Engineer: The site centres on a glutamate in a helix of a ribonuclease from an unclassified Methylobacterium. Our binder is a nanobody, numbered sequentially along its chain.

Target: MALLGDGRQRVHPFVIGELALGSLRDRTTVLTPLERMPSTPIAEPDEVMHLITEQALHGLGIGYVDAHLLASAELMPGSRIWTRDRRLAAASERLGLSYHAPH

Starting nanobody: QVQLVETGGGLVQTGGSLRLSCKASGRTSSILYAGWFRQAPGKERDFVAKIIWANGYATYADSVKGRFTISRDNASNMVYLLMNNLKPEDTAVYYCAATDGYYGPMSRPSGYLYWGQGTQVTVSS

The two are predicted to dock like this:
């Protein structure tokens, strides 16, 4: 699952929801820190559909929650997406939204 | 930190057209959404239109769809509302609004932190 970084770490509420549906071994240890983080804005459904169309995001193997994360990042100037998911990372890179940790 | 100033209101006949302008100044690089709202006497401030600052995607209240067009010009920091086929029920004070964060639903006044002073639009029958 992906987290937004924009000088301030934020989590998308739908990302928390996706995690909550999973088989978490220690649910409180995983969910409580995320619920304490500041939230991203939630783009409206037509704004997400607009992004999917304009950026040709169909057929890339990303889910609708991933598209919401991309749309939220587009709303917040300077934000970046950090993710371990290969497909979301590729989509983020295409849109110039990838977070690259300094090394 | 964002200041908004509307211009372009006035008196117009039914079926006429009018273009409102809103100049944004200050920390305009932080704007996420801009929008237009309107308030008739004795009524709540109602949503008219909103636009995503970054990509220009616009959304409208049902009552104005097909008649009104919101646009923005990032280079000049302007927000516009082109109003065609005006009706007497469009008579109101029109407010330009903007937000740099999420403070509530974007189709409601609570979603917006910055507001202009308002400009009167009067549509005569």

How do they meet?

Analyst: Every structure and outcome here is a model's prediction, with no assay behind it. That glutamate, E47, sits near the target's acidic E44 and D46. From the nanobody's CDR1, Y33 hydrogen-bonds to E47 and L32 touches target M76. In CDR2, K50 forms salt bridges with E44 and E47, I52 lies against E47 and target L75, and Y57 and T59 hydrogen-bond to D46. In CDR3, Y102 rests on target P41.

Engineer: The first trial mutates the nanobody with K50→R, I52→M and M106→N. What happens?

Analyst: It ranks lower, with no reliable complex predicted, so the start stays. Arginine keeps the charge, but its shape, or methionine's, may fit poorly around target E47. The mutations cannot be judged separately.

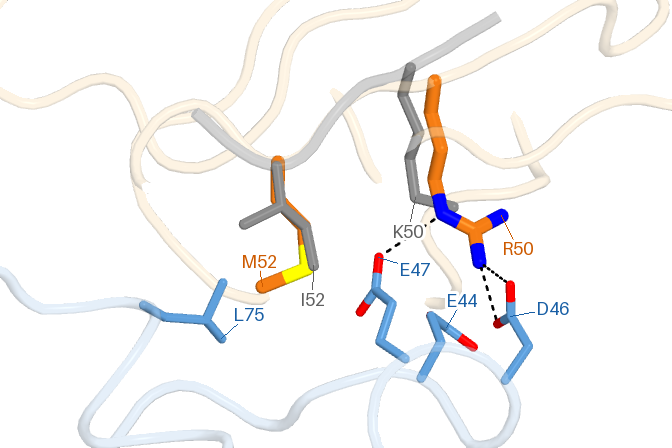
K50→R and I52→M near target E44, D46, E47 and L75, with old side chains gray, new ones orange and target residues blue. Each close-up shows one of several predicted models, with close polar atoms joined by dashes; a bond that most other predictions lack is treated as absent in the text.

Engineer: What about T59→K?

Analyst: Computed binding goes up sharply, making this the best design so far. Position 59 loses its hydrogen bond to target D46 but stays in contact. Binder K50 gains a salt bridge to D46, A54 reaches target P77, and M106 gains a backbone hydrogen bond to E44. Extra positive charge probably suits this acidic patch.

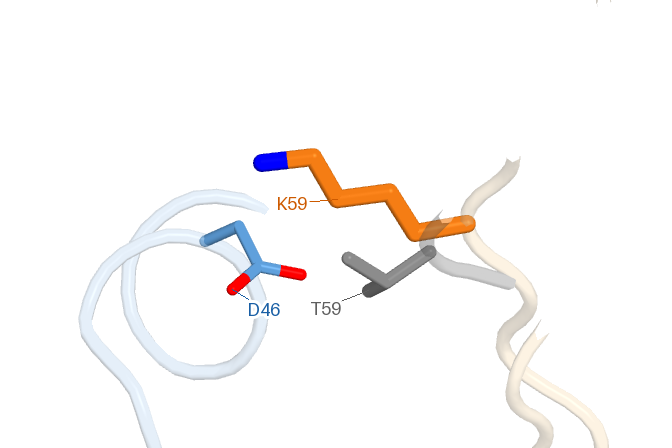
T59→K beside target D46.

Engineer: And M106→L, in CDR3?

Analyst: It ranks far lower and is dropped. Methionine lies against target E44, while the leucine variant cannot be placed with confidence. The contacts do not explain so large an effect.

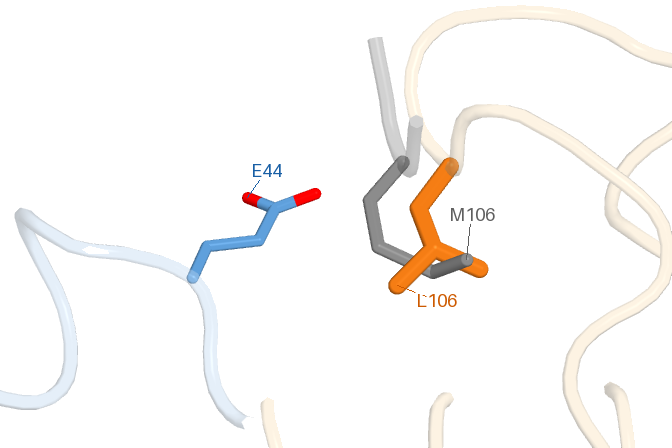
M106→L beside target E44.

Engineer: How do L32→I, Y57→L and Y102→H fare?

Analyst: They are predicted to be very damaging, leaving the complex uncertain. Leucine cannot reproduce Y57's hydrogen bond to target D46, or its broad ring against E47 and H50. That may matter, though the other mutations also alter contacting residues.

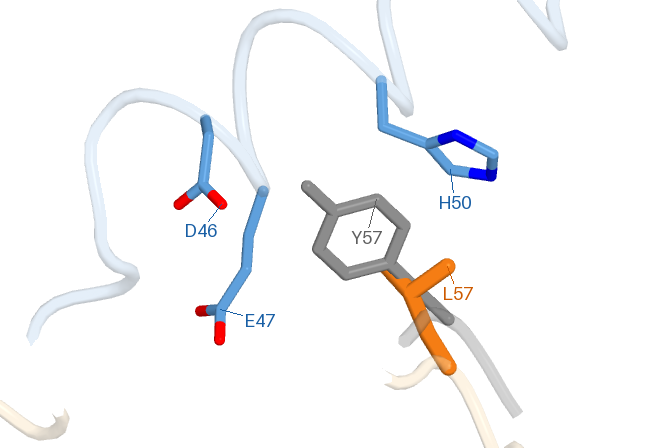
Y57→L near target D46, E47 and H50.

Engineer: What does Y33→K do?

Analyst: It ranks higher and joins K59 in the best design so far. Lysine still lies along target E47 and L75, but turns the hydrogen bond to E47 into a salt bridge. Its carbon chain seems to replace the ring while its tip complements the acid.

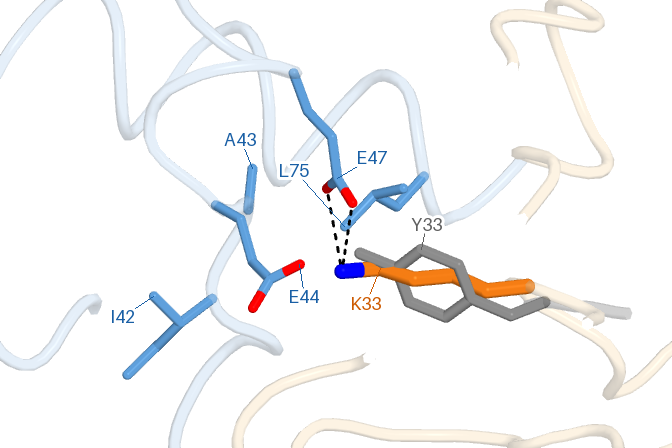
Y33→K among target I42, A43, E44, E47 and L75.

Engineer: Suppose we combine K33→F, N55→S and G101→V.

Analyst: Computed binding falls steeply, with no dependable arrangement. Phenylalanine offers target E47 neither charge nor a hydrogen bond, a plausible cause. N55 and G101 only graze the target, but their mutations could contribute.

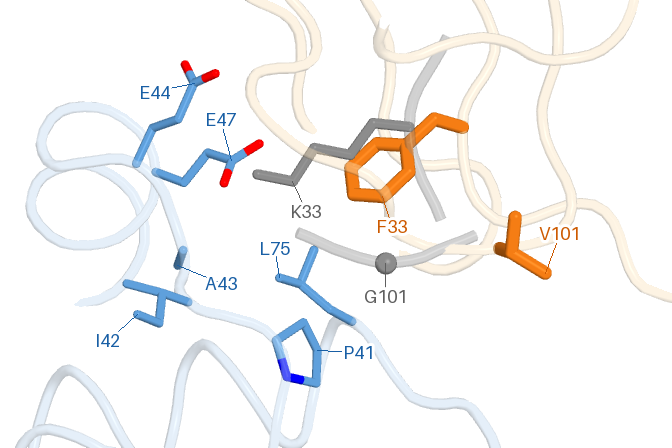
K33→F and G101→V near target P41, I42, A43, E44, E47 and L75.

Engineer: What if we revert with K59→T?

Analyst: That ranks far lower, so lysine stays. Threonine recovers its hydrogen bond to target D46, yet E44 loses its salt bridge with binder K50 and its backbone hydrogen bond with M106. Lysine apparently supports contacts beyond its own.

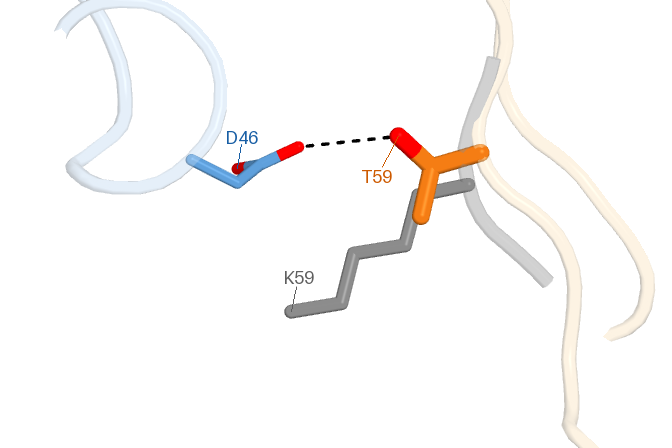
K59→T beside target D46.

Engineer: How about G101→Y?

Analyst: It is predicted to be very damaging. Glycine just brushes target P41, whereas tyrosine reaches target R10 and hydrogen-bonds to it. That added contact does not explain the decline; perhaps CDR3 needs glycine's flexibility or small size.

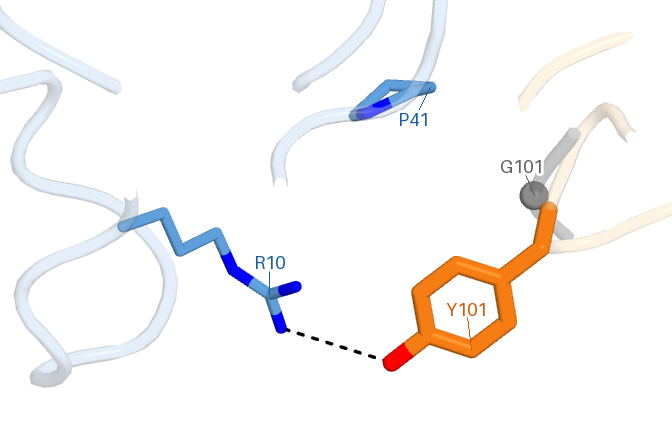
G101→Y near target R10 and P41.

Engineer: And I52→S with P105→Y and M106→N?

Analyst: The combination ranks far lower, and its placement is unresolved. Serine removes much of the nonpolar surface meeting target E47 and L75, while the other mutations could reshape CDR3 beside E44. None can be singled out.

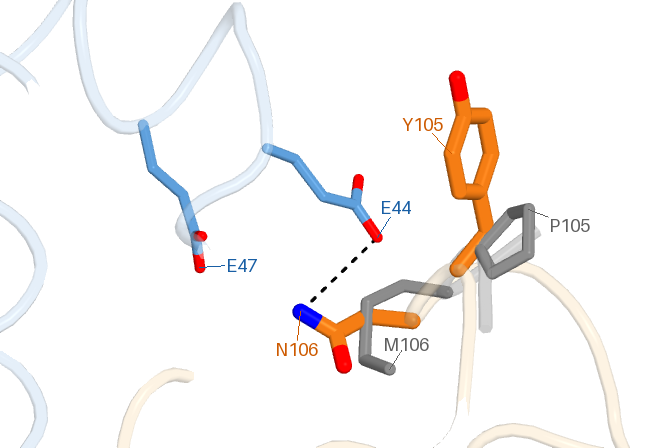
M106→N and P105→Y near target E44 and E47.

Engineer: What comes of K33→N?

Analyst: Computed binding drops heavily, without a trustworthy complex. Asparagine is neutral and short, so it cannot keep the salt bridge to target E47 and may fall short of L75.

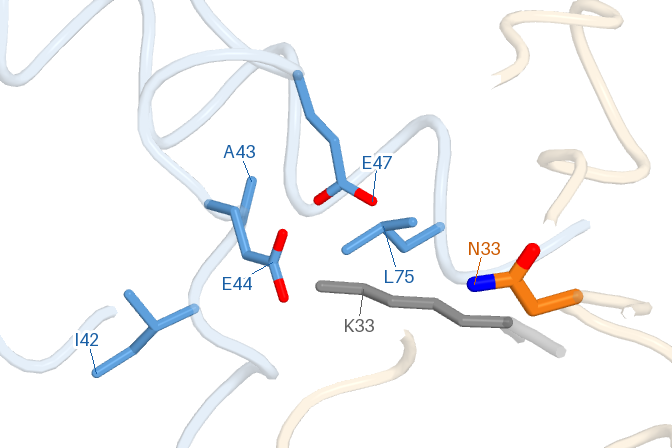
K33→N among target I42, A43, E44, E47 and L75.

Engineer: And K33→T?

Analyst: This also ranks far lower, with an uncertain fit, so K33 stays. Like asparagine, threonine can hydrogen-bond, which suggests that polarity without reach or charge is insufficient beside target E47.

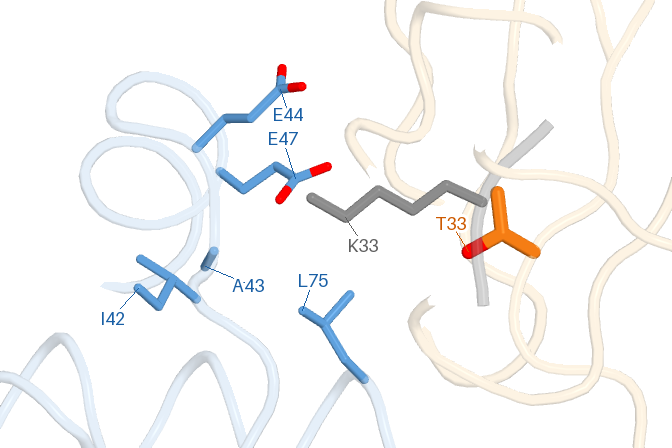
K33→T among target I42, A43, E44, E47 and L75.

Engineer: Where do A54→L, K59→E and Y102→V land?

Analyst: They rank far lower and yield no convincing complex. Glutamate at 59 would face target D46, making repulsion a reasonable suspect. However, leucine also adds bulk near target E74, and valine removes the ring touching I42.

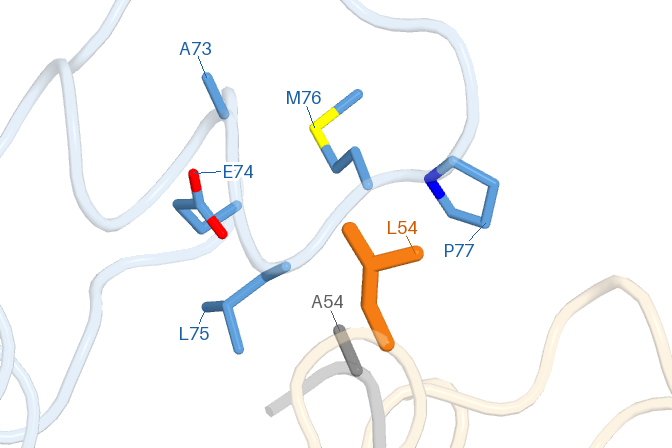
A54→L near target A73, E74, L75, M76 and P77.

Engineer: What about L32→T, K59→G and Y102→W?

Analyst: The set is predicted to be severely damaging, and the binder's position is unclear. It shrinks the nonpolar contact with target P41 and M76, removes the charge near D46 and enlarges the ring beside I42. Any of these could be responsible.

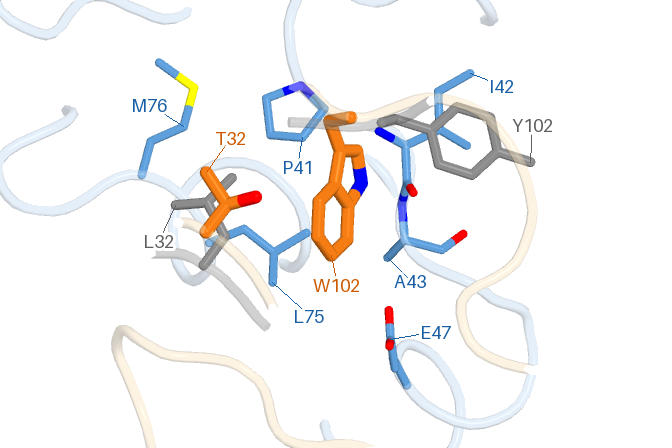
Y102→W and L32→T near target P41, I42, A43, E47, L75 and M76.

Engineer: And L32→P, N55→S and G101→A?

Analyst: Computed binding goes far down, again without a reliable structure. Proline may distort CDR1 where leucine meets target P41 and M76, and alanine may restrict CDR3, but neither is isolated.

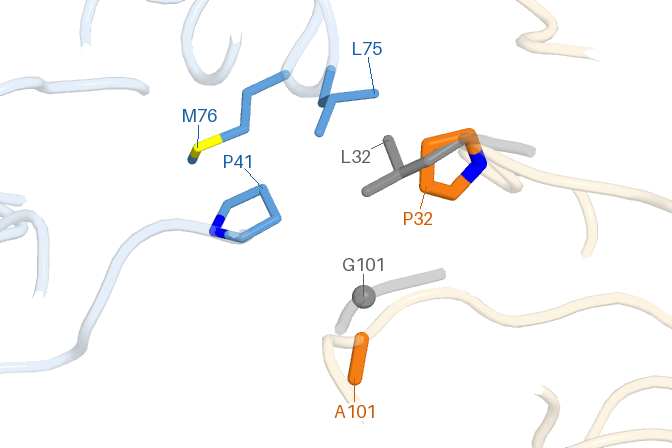
L32→P and G101→A near target P41, L75 and M76.

Engineer: How do L32→I, K33→R and M106→L fare?

Analyst: Together they are predicted to be advantageous, and all enter the best design so far. Arginine keeps the salt bridge to target E47 and the contact with L75, adding a hydrogen bond to I42's backbone. I32 keeps target P41 but loses M76. L106 preserves the backbone hydrogen bond to E44, which binder Y102 now also touches and hydrogen-bonds. Arginine's branched tip is an appealing explanation, but the credit belongs to the set. Since M106→L alone ranks far lower in the earlier design, context appears to matter.

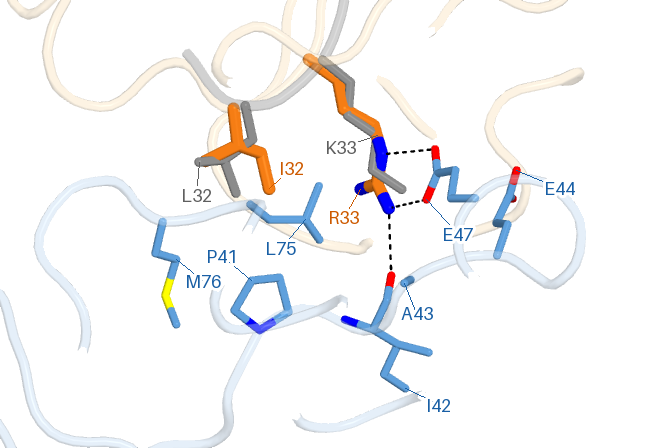
K33→R and L32→I near target P41, I42, A43, E44, E47, L75 and M76.

Engineer: What does N55→T do?

Analyst: It is predicted to be tolerated, ranking about the same, and is not adopted. Asparagine skims target H50 and E74, and threonine only E74, so this position looks peripheral.

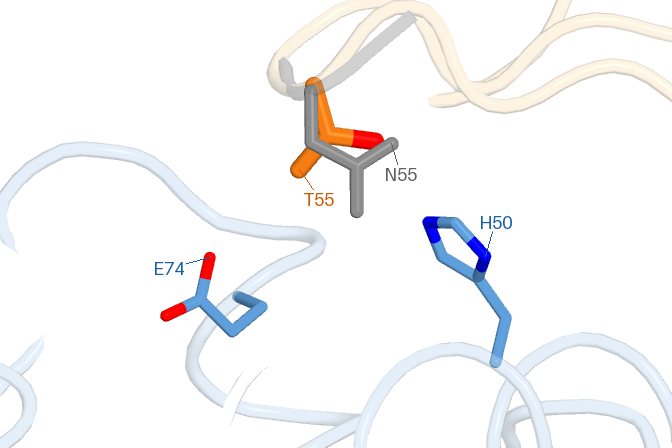
N55→T near target H50 and E74.

Engineer: And Y102→F?

Analyst: It ranks lower, so tyrosine stays. Phenylalanine still touches target I42 but loses P41 and E44, including the hydrogen bond. Only the hydroxyl differs, suggesting that it anchors the ring.

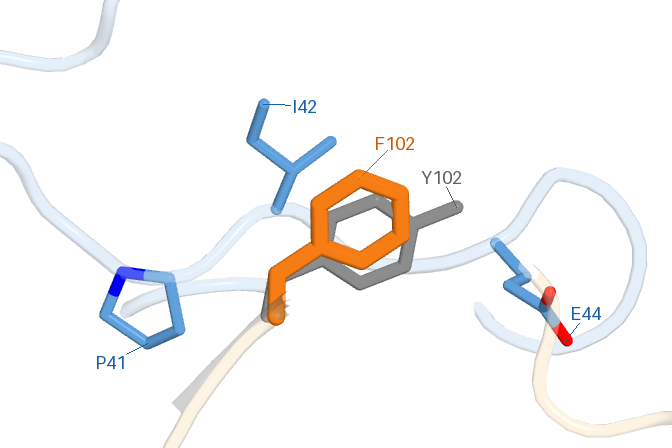
Y102→F near target P41, I42 and E44.

Engineer: What about R33→N, K50→D and L106→R?

Analyst: Computed binding goes down sharply. N33 keeps only a hydrogen bond to target E47, and D50 puts a negative charge beside E47 where lysine bridged the acids. R106 takes over bonds to E47 and I42's backbone, and K59 gains salt bridges to D46 and E47, but Y102 loses E44. The gains apparently cannot offset the losses and repulsion.

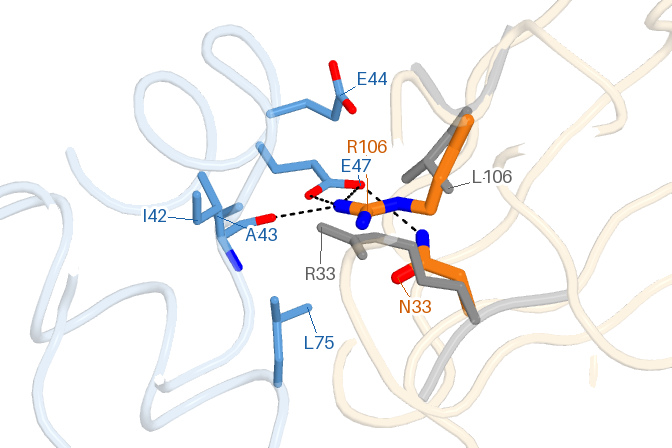
L106→R and R33→N near target I42, A43, E44, E47 and L75.

Engineer: Which design is best overall?

Analyst: The one carrying L32→I, Y33→R, T59→K and M106→L. It ranks far higher than the start, and its predicted interface is confident.

Final nanobody: QVQLVETGGGLVQTGGSLRLSCKASGRTSSIIRAGWFRQAPGKERDFVAKIIWANGYAKYADSVKGRFTISRDNASNMVYLLMNNLKPEDTAVYYCAATDGYYGPLSRPSGYLYWGQGTQVTVSS

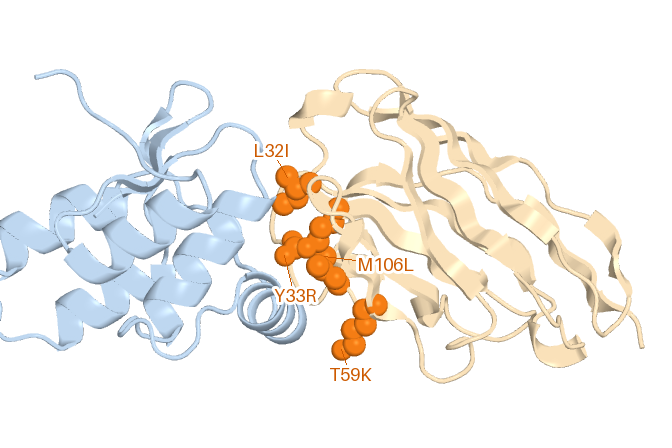
The final complex, with the target pale blue, the binder pale orange and side chains that differ from the start as orange spheres.

Engineer: So what does this target want from a binder?

Analyst: The predictions favor long, positive side chains facing its E44, D46 and E47: arginine or lysine at binder position 33, and lysine at 50 and 59. They also favor tyrosine at 102, with its ring against target P41 and I42 and its hydroxyl available to E44.

Around these, binder I32 meets P41, I52 covers E47 and L75, Y57 bonds to D46, and L106 holds E44 through a backbone hydrogen bond. Their individual roles are less certain, since the evidence mostly comes from combined mutations.

The predictions argue against short neutral residues at 33, threonine at 59, a bulky ring at 101 and, more tentatively, acids at 50 or 59. An added hydrogen bond is not enough when the rest of the interface fits less well.